Mutations in a minibinder against a VOC domain-containing protein

The target was a VOC domain-containing protein with this sequence: MSPRGAQSDASGPSSVETLDVKLEVIVVPVSDVDRAKEFYGRLGWRLDQTPPGVVQYTPHGSGCSVQFGPELTSAAPGSATAYLIVSDVEAARNALVSAGVEVGDVFHASPNGPVDGLDPERRSYFSRATFRDPDGNTWWMQEITTRLPGRIEGGVTSFGSASDLASAMRRAAAAHGEHEERTGERDENWPDWYATYMASEQTGAKPPE

The binder started from this sequence: GNRTAADFTPSELAVFKRAYELYERLEASNAFDRDGEPDPGATEEEQAEYARDHAEFFALMAKSDAIMLAKQ

The two are predicted to dock like this:
Amino acid sequence: MSPRGAQSDASGPSSVETLDVKLEVIVVPVSDVDRAKEFYGRLGWRLDQTPPGVVQYTPHGSGCSVQFGPELTSAAPGSATAYLIVSDVEAARNALVSAGVEVGDVFHASPNGPVDGLDPERRSYFSRATFRDPDGNTWWMQEITTRLPGRIEGGVTSFGSASDLASAMRRAAAAHGEHEERTGERDENWPDWYATYMASEQTGAKPPE
Amino acid sequence: GNRTAADFTPSELAVFKRAYELYERLEASNAFDRDGEPDPGATEEEQAEYARDHAEFFALMAKSDAIMLAKQ
């Protein structure tokens, strides 16, 4: 009998509150995998290496990936809805439009229903835009700049791989180079600046300038 | 385009209005600080009220989004 065969009783009982569980993949139902791959390739997400029959894209800084493939789900093509959290929905919309994605106009929540345009006070949670993939799967972009207490205790920054960490560091390095160009001086505090930049990509906080 | 109140049922309009009201109460609350720690001056009742309002706010925002998606 292996140490694992009798449930190693060296630890306390498992419960749903203490299980180590990570949501790593969501399947998006599509009718044409090549068409979907071209579309999702425009979003600037990391294309992951996968076995035949699976395409996987991971938004930068995300611990969750999007998969599609001809046999991955029985759900109707176009039936999924998901949220992307952004720190600036107008900038995100403009970047996607420049990449050839058709994105709905920005609107914001109000007590009388949605109103066109950014929230005038830029209140967190209020401003949104949507886009759809070629099958009609809906992606919300929601602007969250601060978080009401009690939703997520802050501060955990993690990377799914050394490759993800390296990519985040390269983005921070490029942004830091622009920072030094603006100030005209070398920044001796580059480790803190990099760390702040990399963390802000994951939380949706405003990046350092 | 803009939508008008005529595009929504009374029940749907109540969702939008209640969500907005809860946002204002949560923003005005001192039950927790920015870091999510209980404020030393807040009572357990104030913390419990905040927690109830917080849960309801996010539930109603999700419902508000579902209403808007269904009408697109």

Every structure here was computed, and every gain, loss or lack of change in binding is an estimate rather than a measurement.

Step 1. Y50F and M68Y changed the binder's second helix. Y50 lay against target P149 and hydrogen-bonded to its backbone, while M68 touched target F107, P114 and W140. The pair was predicted to weaken binding, so the starting design remained the reference. F50 kept the proline contact without the hydrogen bond, Y68 met the same partners as methionine, and binder Q72 lost its bond to target R132. Either the missing hydroxyl or the bulkier ring at 68 could have been responsible.

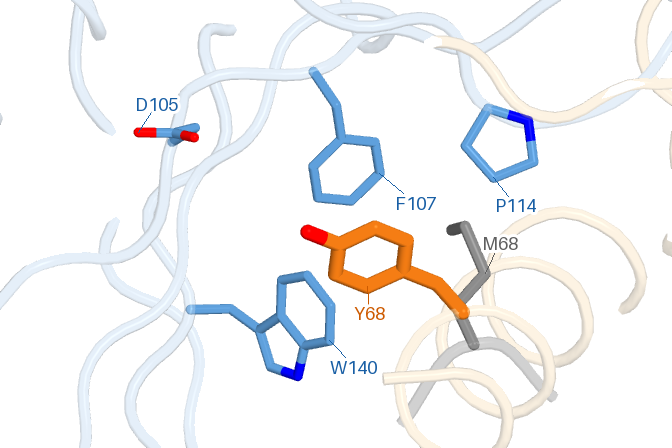
M68Y beside target D105, F107, P114 and W140, with the old side chain gray, the new one orange and target residues blue. In every panel, a dashed line is a polar contact in that particular model; the description keeps to bonds found in a majority of the models.

Step 2. Y20D replaced a first-helix tyrosine that touched target P111 and F126 and hydrogen-bonded to target R123. By the model, this variant was more likely to bind, and it became the reference. D20 kept the P111 contact and formed a salt bridge with R123, while binder F57 picked up F126. Pairing the arginine with a negative charge probably outweighed both the lost ring and a new approach of binder E24 to the like-charged target E121.

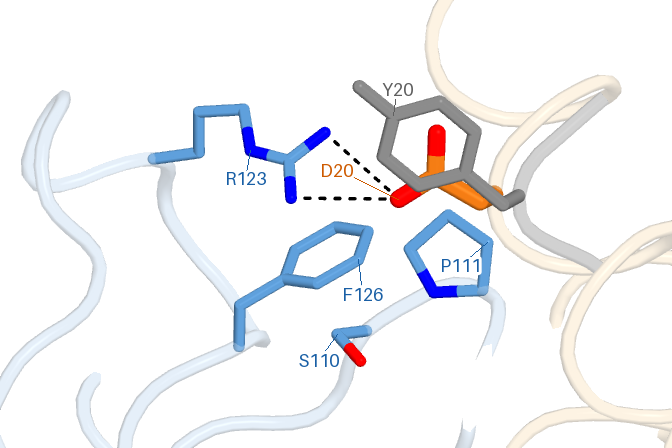
Y20D with target S110, P111, R123 and F126.

Step 3. A62R put a long side chain where the second-helix alanine had no consistent target contact. Predicted binding was about the same, and the mutation was not kept. R62 reached target Y83 and hydrogen-bonded to target Q142. The cost of ordering and desolvating an arginine may have cancelled those gains.

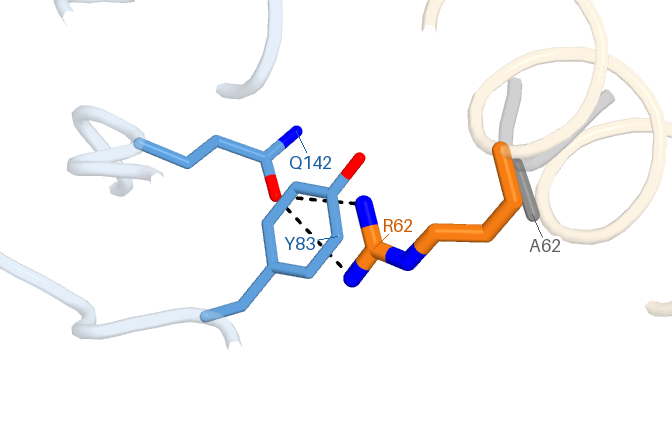
A62R with target Y83 and Q142.

Step 4. F8S removed a ring in the binder's N-terminal loop that rested on target P114. The variant was about as likely to bind, by the model, and the reference stood. S8 only grazed target G113 and P114, but binder N2 gained a backbone hydrogen bond to target D116, and binder A5 met target N112. The loop seemed able to compensate for the ring.

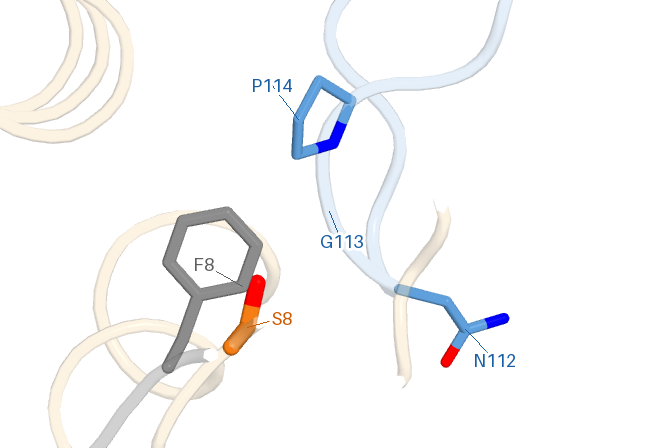
F8S with target N112, G113 and P114.

Step 5. F16V and K17W altered neighbours in the first helix. Both original residues touched target P111, and F16 also lay over target G113. The result was expected to be a weaker binder and was set aside. V16 contacted target A109 and S110 instead, while W17 stayed on P111 and hydrogen-bonded to its backbone. Losing the flat ring over the glycine was a plausible cause, though the tryptophan may have contributed.

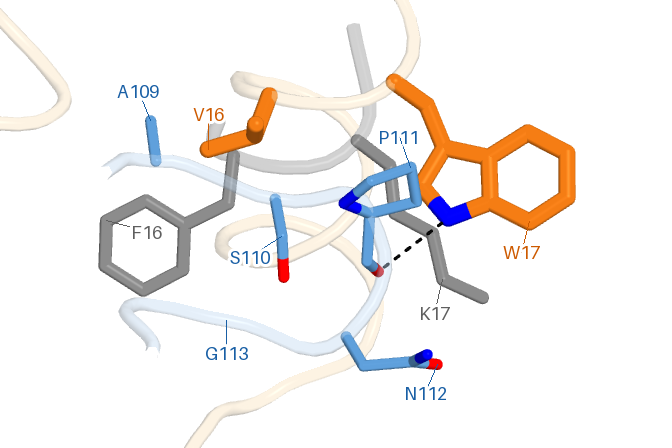
F16V and K17W with the target stretch from A109 to G113.

Step 6. E27F and F58W placed a new aromatic residue in each helix. E27 had only brushed target L148, whereas F58 sat against target Y125 and L148. The model made this variant far less likely to bind, and it was dropped. It could not be placed reliably on the target, so there were no new contacts to interpret. Crowding around L148 was conceivable, but neither mutation could be singled out.

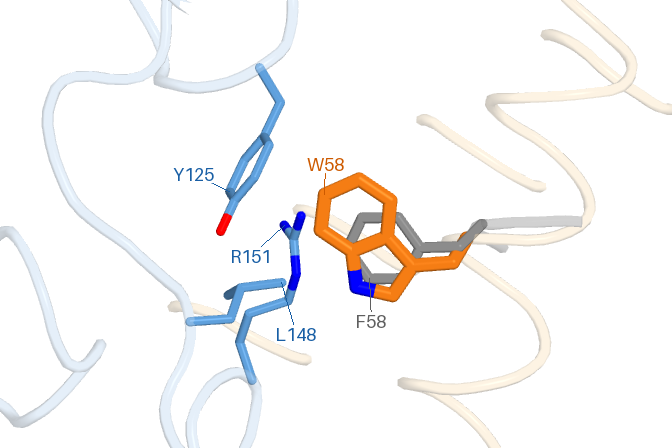
F58W with target Y125, L148 and R151.

Step 7. R34S shortened a residue in the loop between the binder's helices, where arginine touched target K206. It was predicted to leave binding essentially unchanged and was not carried forward. S34 made only glancing contact with target A205, suggesting that the contact between the positively charged arginine and lysine had been worth little.

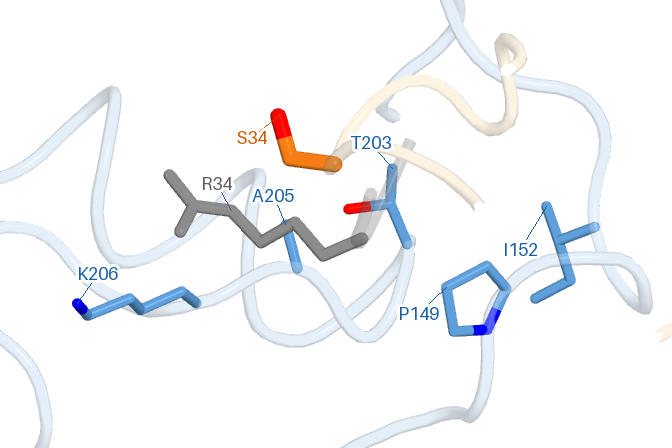
R34S with target P149, I152, T203, A205 and K206.

Step 8. F58I and M61Q changed second-helix residues that both leaned on target Y125, with F58 also reaching target L148. Together they were predicted to weaken binding, and neither was kept. I58 left L148 and scarcely reached Y125, while Q61 held on to Y125 and hydrogen-bonded to its backbone. Binder Y23 also lost L148, and binder Y50 lost its bond to target P149. Although binder H54 gained contact with L148, poorer hydrophobic packing across this patch was the likely cost.

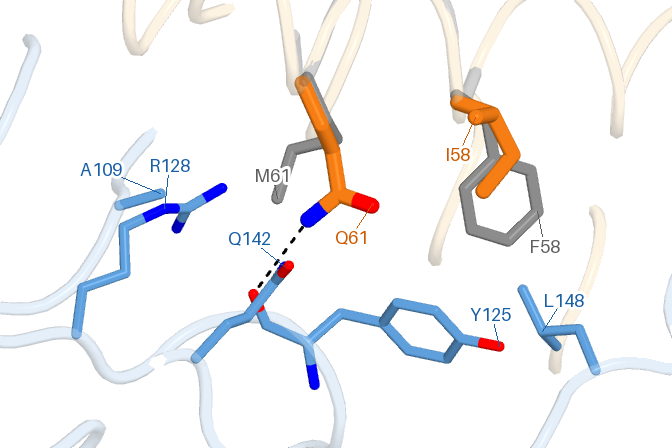
F58I and M61Q with target A109, Y125, R128, Q142 and L148.

Step 9. D20F and D65G removed two binder carboxylates. D20 touched target P111 and paired with target R123; D65, in the second helix, formed a salt bridge with target R128, hydrogen-bonded to target Y83 and touched target W140. This variant was less likely to bind, by the model, and the reference held. F20 spread across target S110, P111, R123 and F126, while G65 hardly reached R128 or W140. Binder M61 and S64 gained hydrogen bonds to R128, apparently too little to offset the lost charge pairs or glycine's poor fit in a helix.

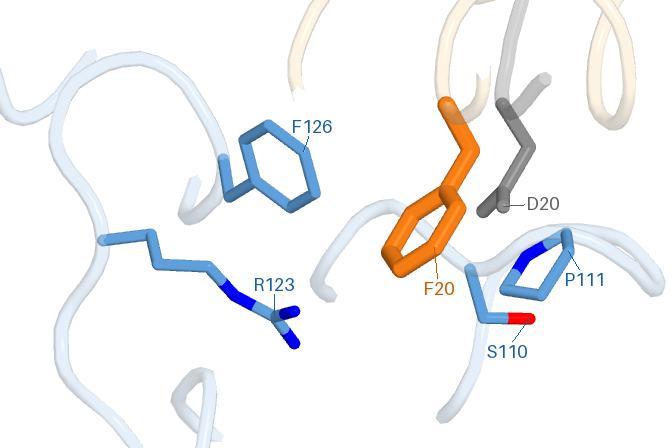
D20F with target S110, P111, R123 and F126.

Step 10. S64E and D65W changed adjacent second-helix positions. S64 had no lasting target contact, while D65 engaged target Y83, R128 and W140. The double mutant was expected to be a stronger binder and became the reference. E64 now made the salt bridge to R128, W65 lay against target Y83, R128, W140 and Q142, and binder L69 also met W140. Moving the charge one position along plausibly freed 65 to cover an aromatic surface, although the two contributions were not separated.

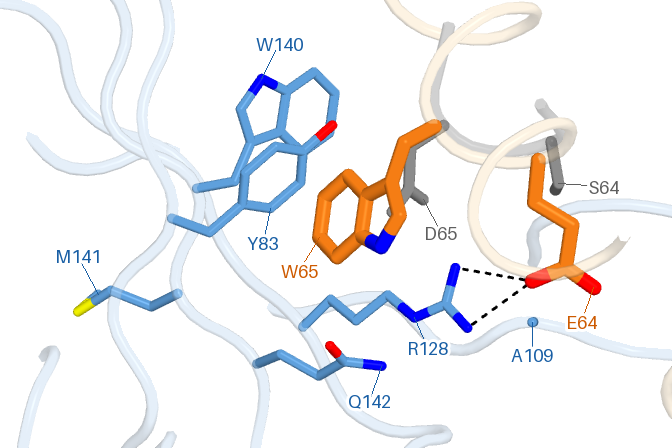
S64E and D65W with target Y83, R128, W140 and Q142.

Step 11. F16H and Q72E came together. F16 now rested on target A109, G113 and P114, and the binder's C-terminal Q72 hydrogen-bonded to target R132 and touched target W140. Binding was predicted to weaken, so both were discarded. H16 contacted target P111 and G113, giving up A109 and P114; E72 formed a salt bridge with R132 but left W140. The smaller, more polar ring may have suited this nonpolar stretch less well, though E72 could have shared the blame.

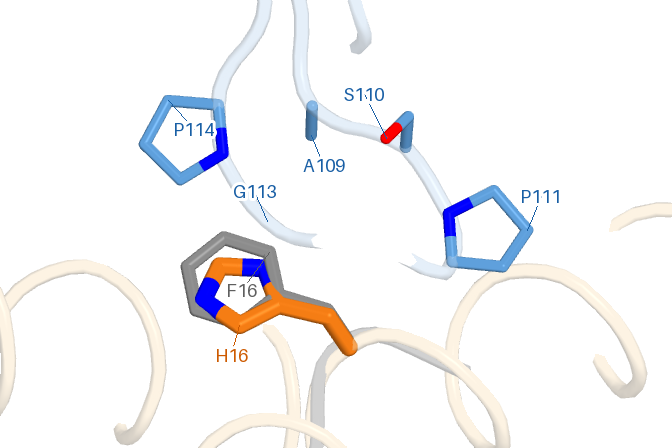
F16H with target A109, S110, P111, G113 and P114.

Step 12. Q72D changed only the terminal glutamine that contacted target R132 and W140. The model rated it about equally likely to bind, and Q72 stayed. D72 formed a salt bridge with R132 and lost W140. A charge pair at a presumably mobile chain end seemed to offer no net advantage.

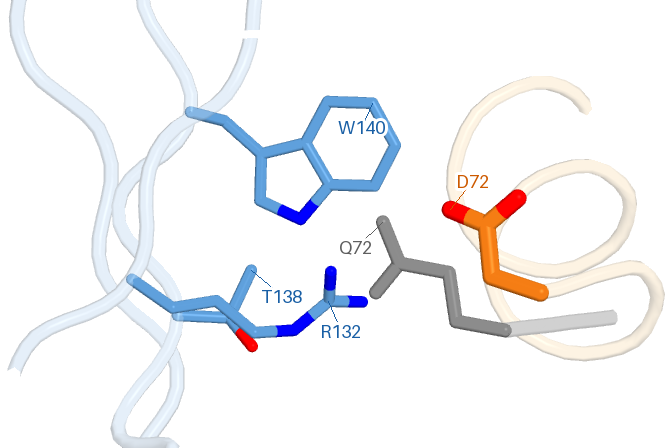
Q72D with target R132, T138 and W140.

Step 13. Y23Q and E64N affected both helices. Y23 lay among target R123, Y125, F126 and L148, and E64 paired with target R128. The variant was expected to be a much weaker binder and was rejected. No dependable bound arrangement emerged, so its contacts could not be read. Removing a broadly engaged ring along with a salt bridge could explain the size of the drop, but their shares were unknown.

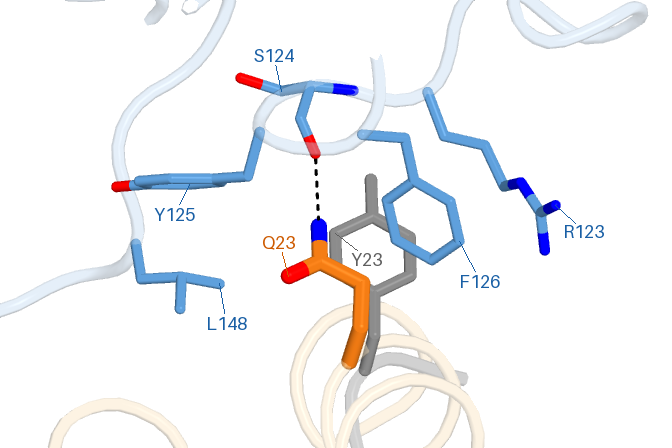
Y23Q with target R123, S124, Y125, F126 and L148.

Step 14. F16M exchanged the ring on target A109, G113 and P114 for a flexible hydrophobic chain. This single mutation was predicted to weaken binding, and F16 was retained. M16 kept G113 and P114 but lost A109. Elsewhere, binder M61 left target Y125 and binder R3 gained a salt bridge to target D116. Hydrophobicity alone appeared insufficient at 16, and a preference for phenylalanine's broad, flat face also fitted the valine and histidine variants.

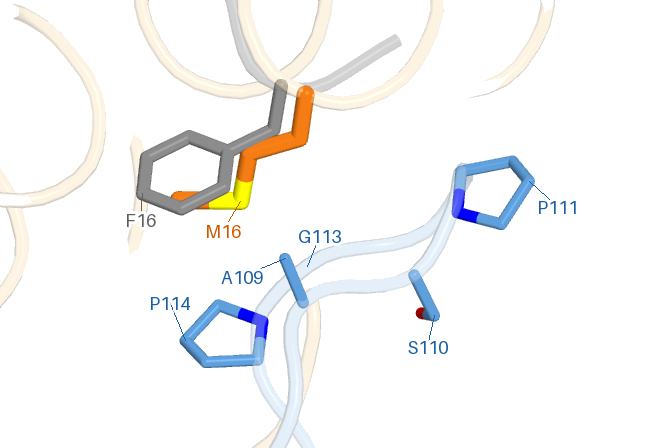
F16M with target A109, S110, P111, G113 and P114.

Step 15. G1R and L26M changed the binder's first residue, which skimmed target D116, and a first-helix leucine against target L148. Predicted binding hardly moved, and the reference was unchanged. R1 found no stable partner, M26 kept the L148 contact, and binder F32 gained target G150. Methionine seemed an adequate substitute at this nonpolar contact.

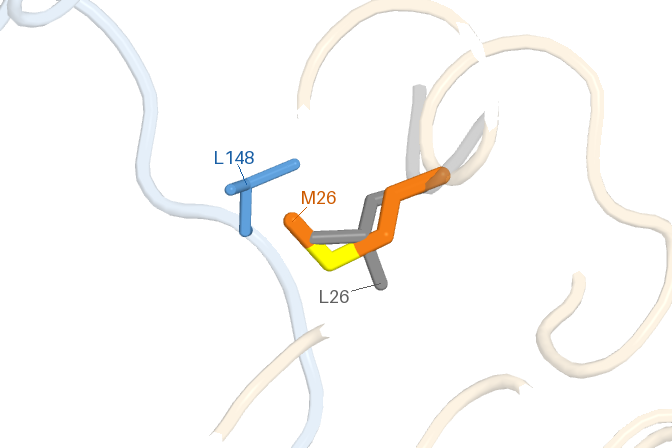
L26M with target L148.

Step 16. D33S removed a charge from the binder's connecting loop, where aspartate lay at the fringe of target P149. The variant was expected to bind about as well and was not adopted. S33 remained just as peripheral, which probably explained the indifference, and a new backbone hydrogen bond from binder G1 to target D116 brought no evident benefit.

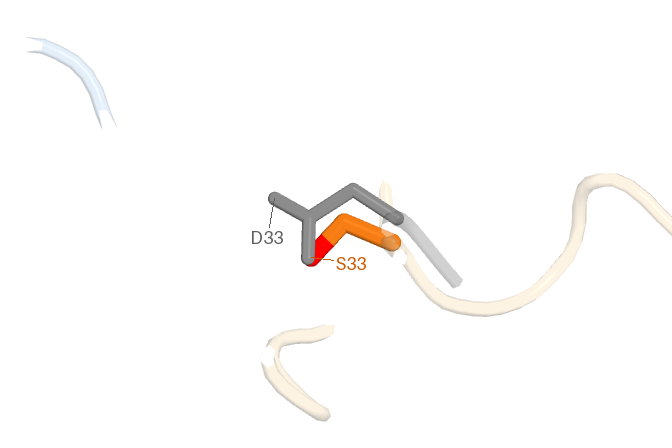
D33S, with no target residue near enough to be drawn.

Step 17. D20Y put tyrosine back where aspartate touched target P111 and formed a salt bridge with target R123. By the model, the reversion was less likely to bind, so D20 stayed. Y20 contacted P111 and target F126 but offered R123 only a hydrogen bond. Binder F16 also lost target A109, and binder Y23 lost target L148. Together with step 2, this suggested that charge served better than aromatic bulk here in two different backgrounds.

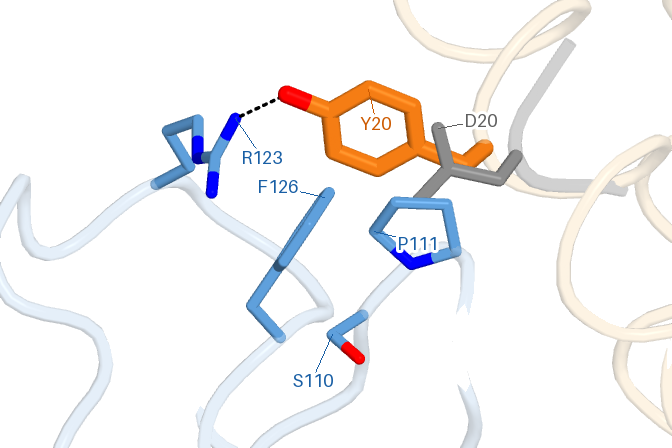
D20Y with target S110, P111, R123 and F126.

Step 18. R3P and F8M changed the N-terminal loop, where R3 touched target F107 and P114 and F8 also rested on P114. The pair was predicted to strengthen binding and gave the new reference. P3 only brushed P114, M8 maintained its contact there, and binder N2 now lay against F107 and hydrogen-bonded to the backbone of target D105. Proline may have restrained the loop in a shape that presented N2, but neither mutation was tested alone.

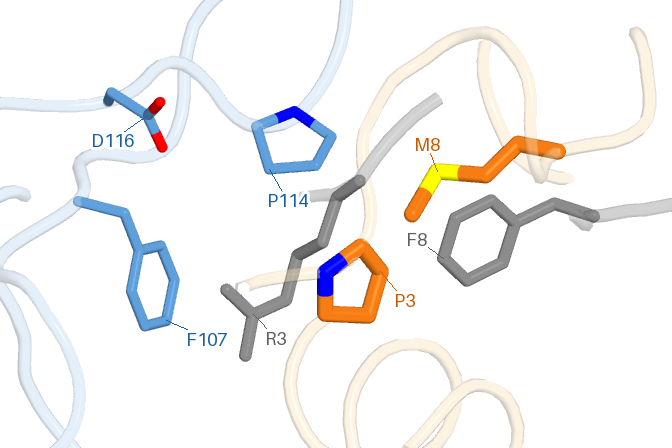
R3P and F8M with target F107, P114 and D116.

The best design overall was that of step 18, carrying R3P, F8M, Y20D, S64E and D65W. It was expected to be a far stronger binder than the start, and its interface was modelled with confidence.

Its sequence was: GNPTAADMTPSELAVFKRADELYERLEASNAFDRDGEPDPGATEEEQAEYARDHAEFFALMAKEWAIMLAKQ

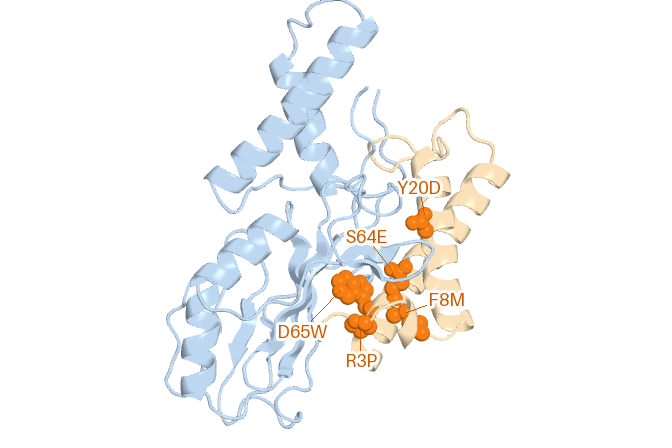
The final complex, with the target pale blue, the binder pale orange and side chains that differ from the start as orange spheres.

Against this target, the predictions favored a binder with broad hydrophobic contacts and acidic residues placed against particular arginines. In the first helix, that meant phenylalanine at 16 over target A109, G113 and P114, aspartate at 20 against target R123, and tyrosine at 23 among target R123, Y125, F126 and L148. In the second, it meant Y50 bonded to the backbone of target P149, F58 on target Y125 and L148, E64 paired with target R128, W65 over target Y83 and W140, and M68 against target F107, P114 and W140. The N-terminal loop did best with P3 and M8 together. Only the preferences at 16 and 20 rested on single mutations; the others were inferred from pairs.

The predictions disfavored replacing the binder's F16 with smaller or more flexible side chains and putting an aromatic residue at 20. They also went against the pairs that removed Y23 and E64, changed the size of F58 in either direction, or combined F50 with Y68. Changes at binder positions 1, 26, 33, 34 and 62, or an aspartate at 72, made little difference, so an added hydrogen bond or salt bridge was not in itself enough to improve predicted binding.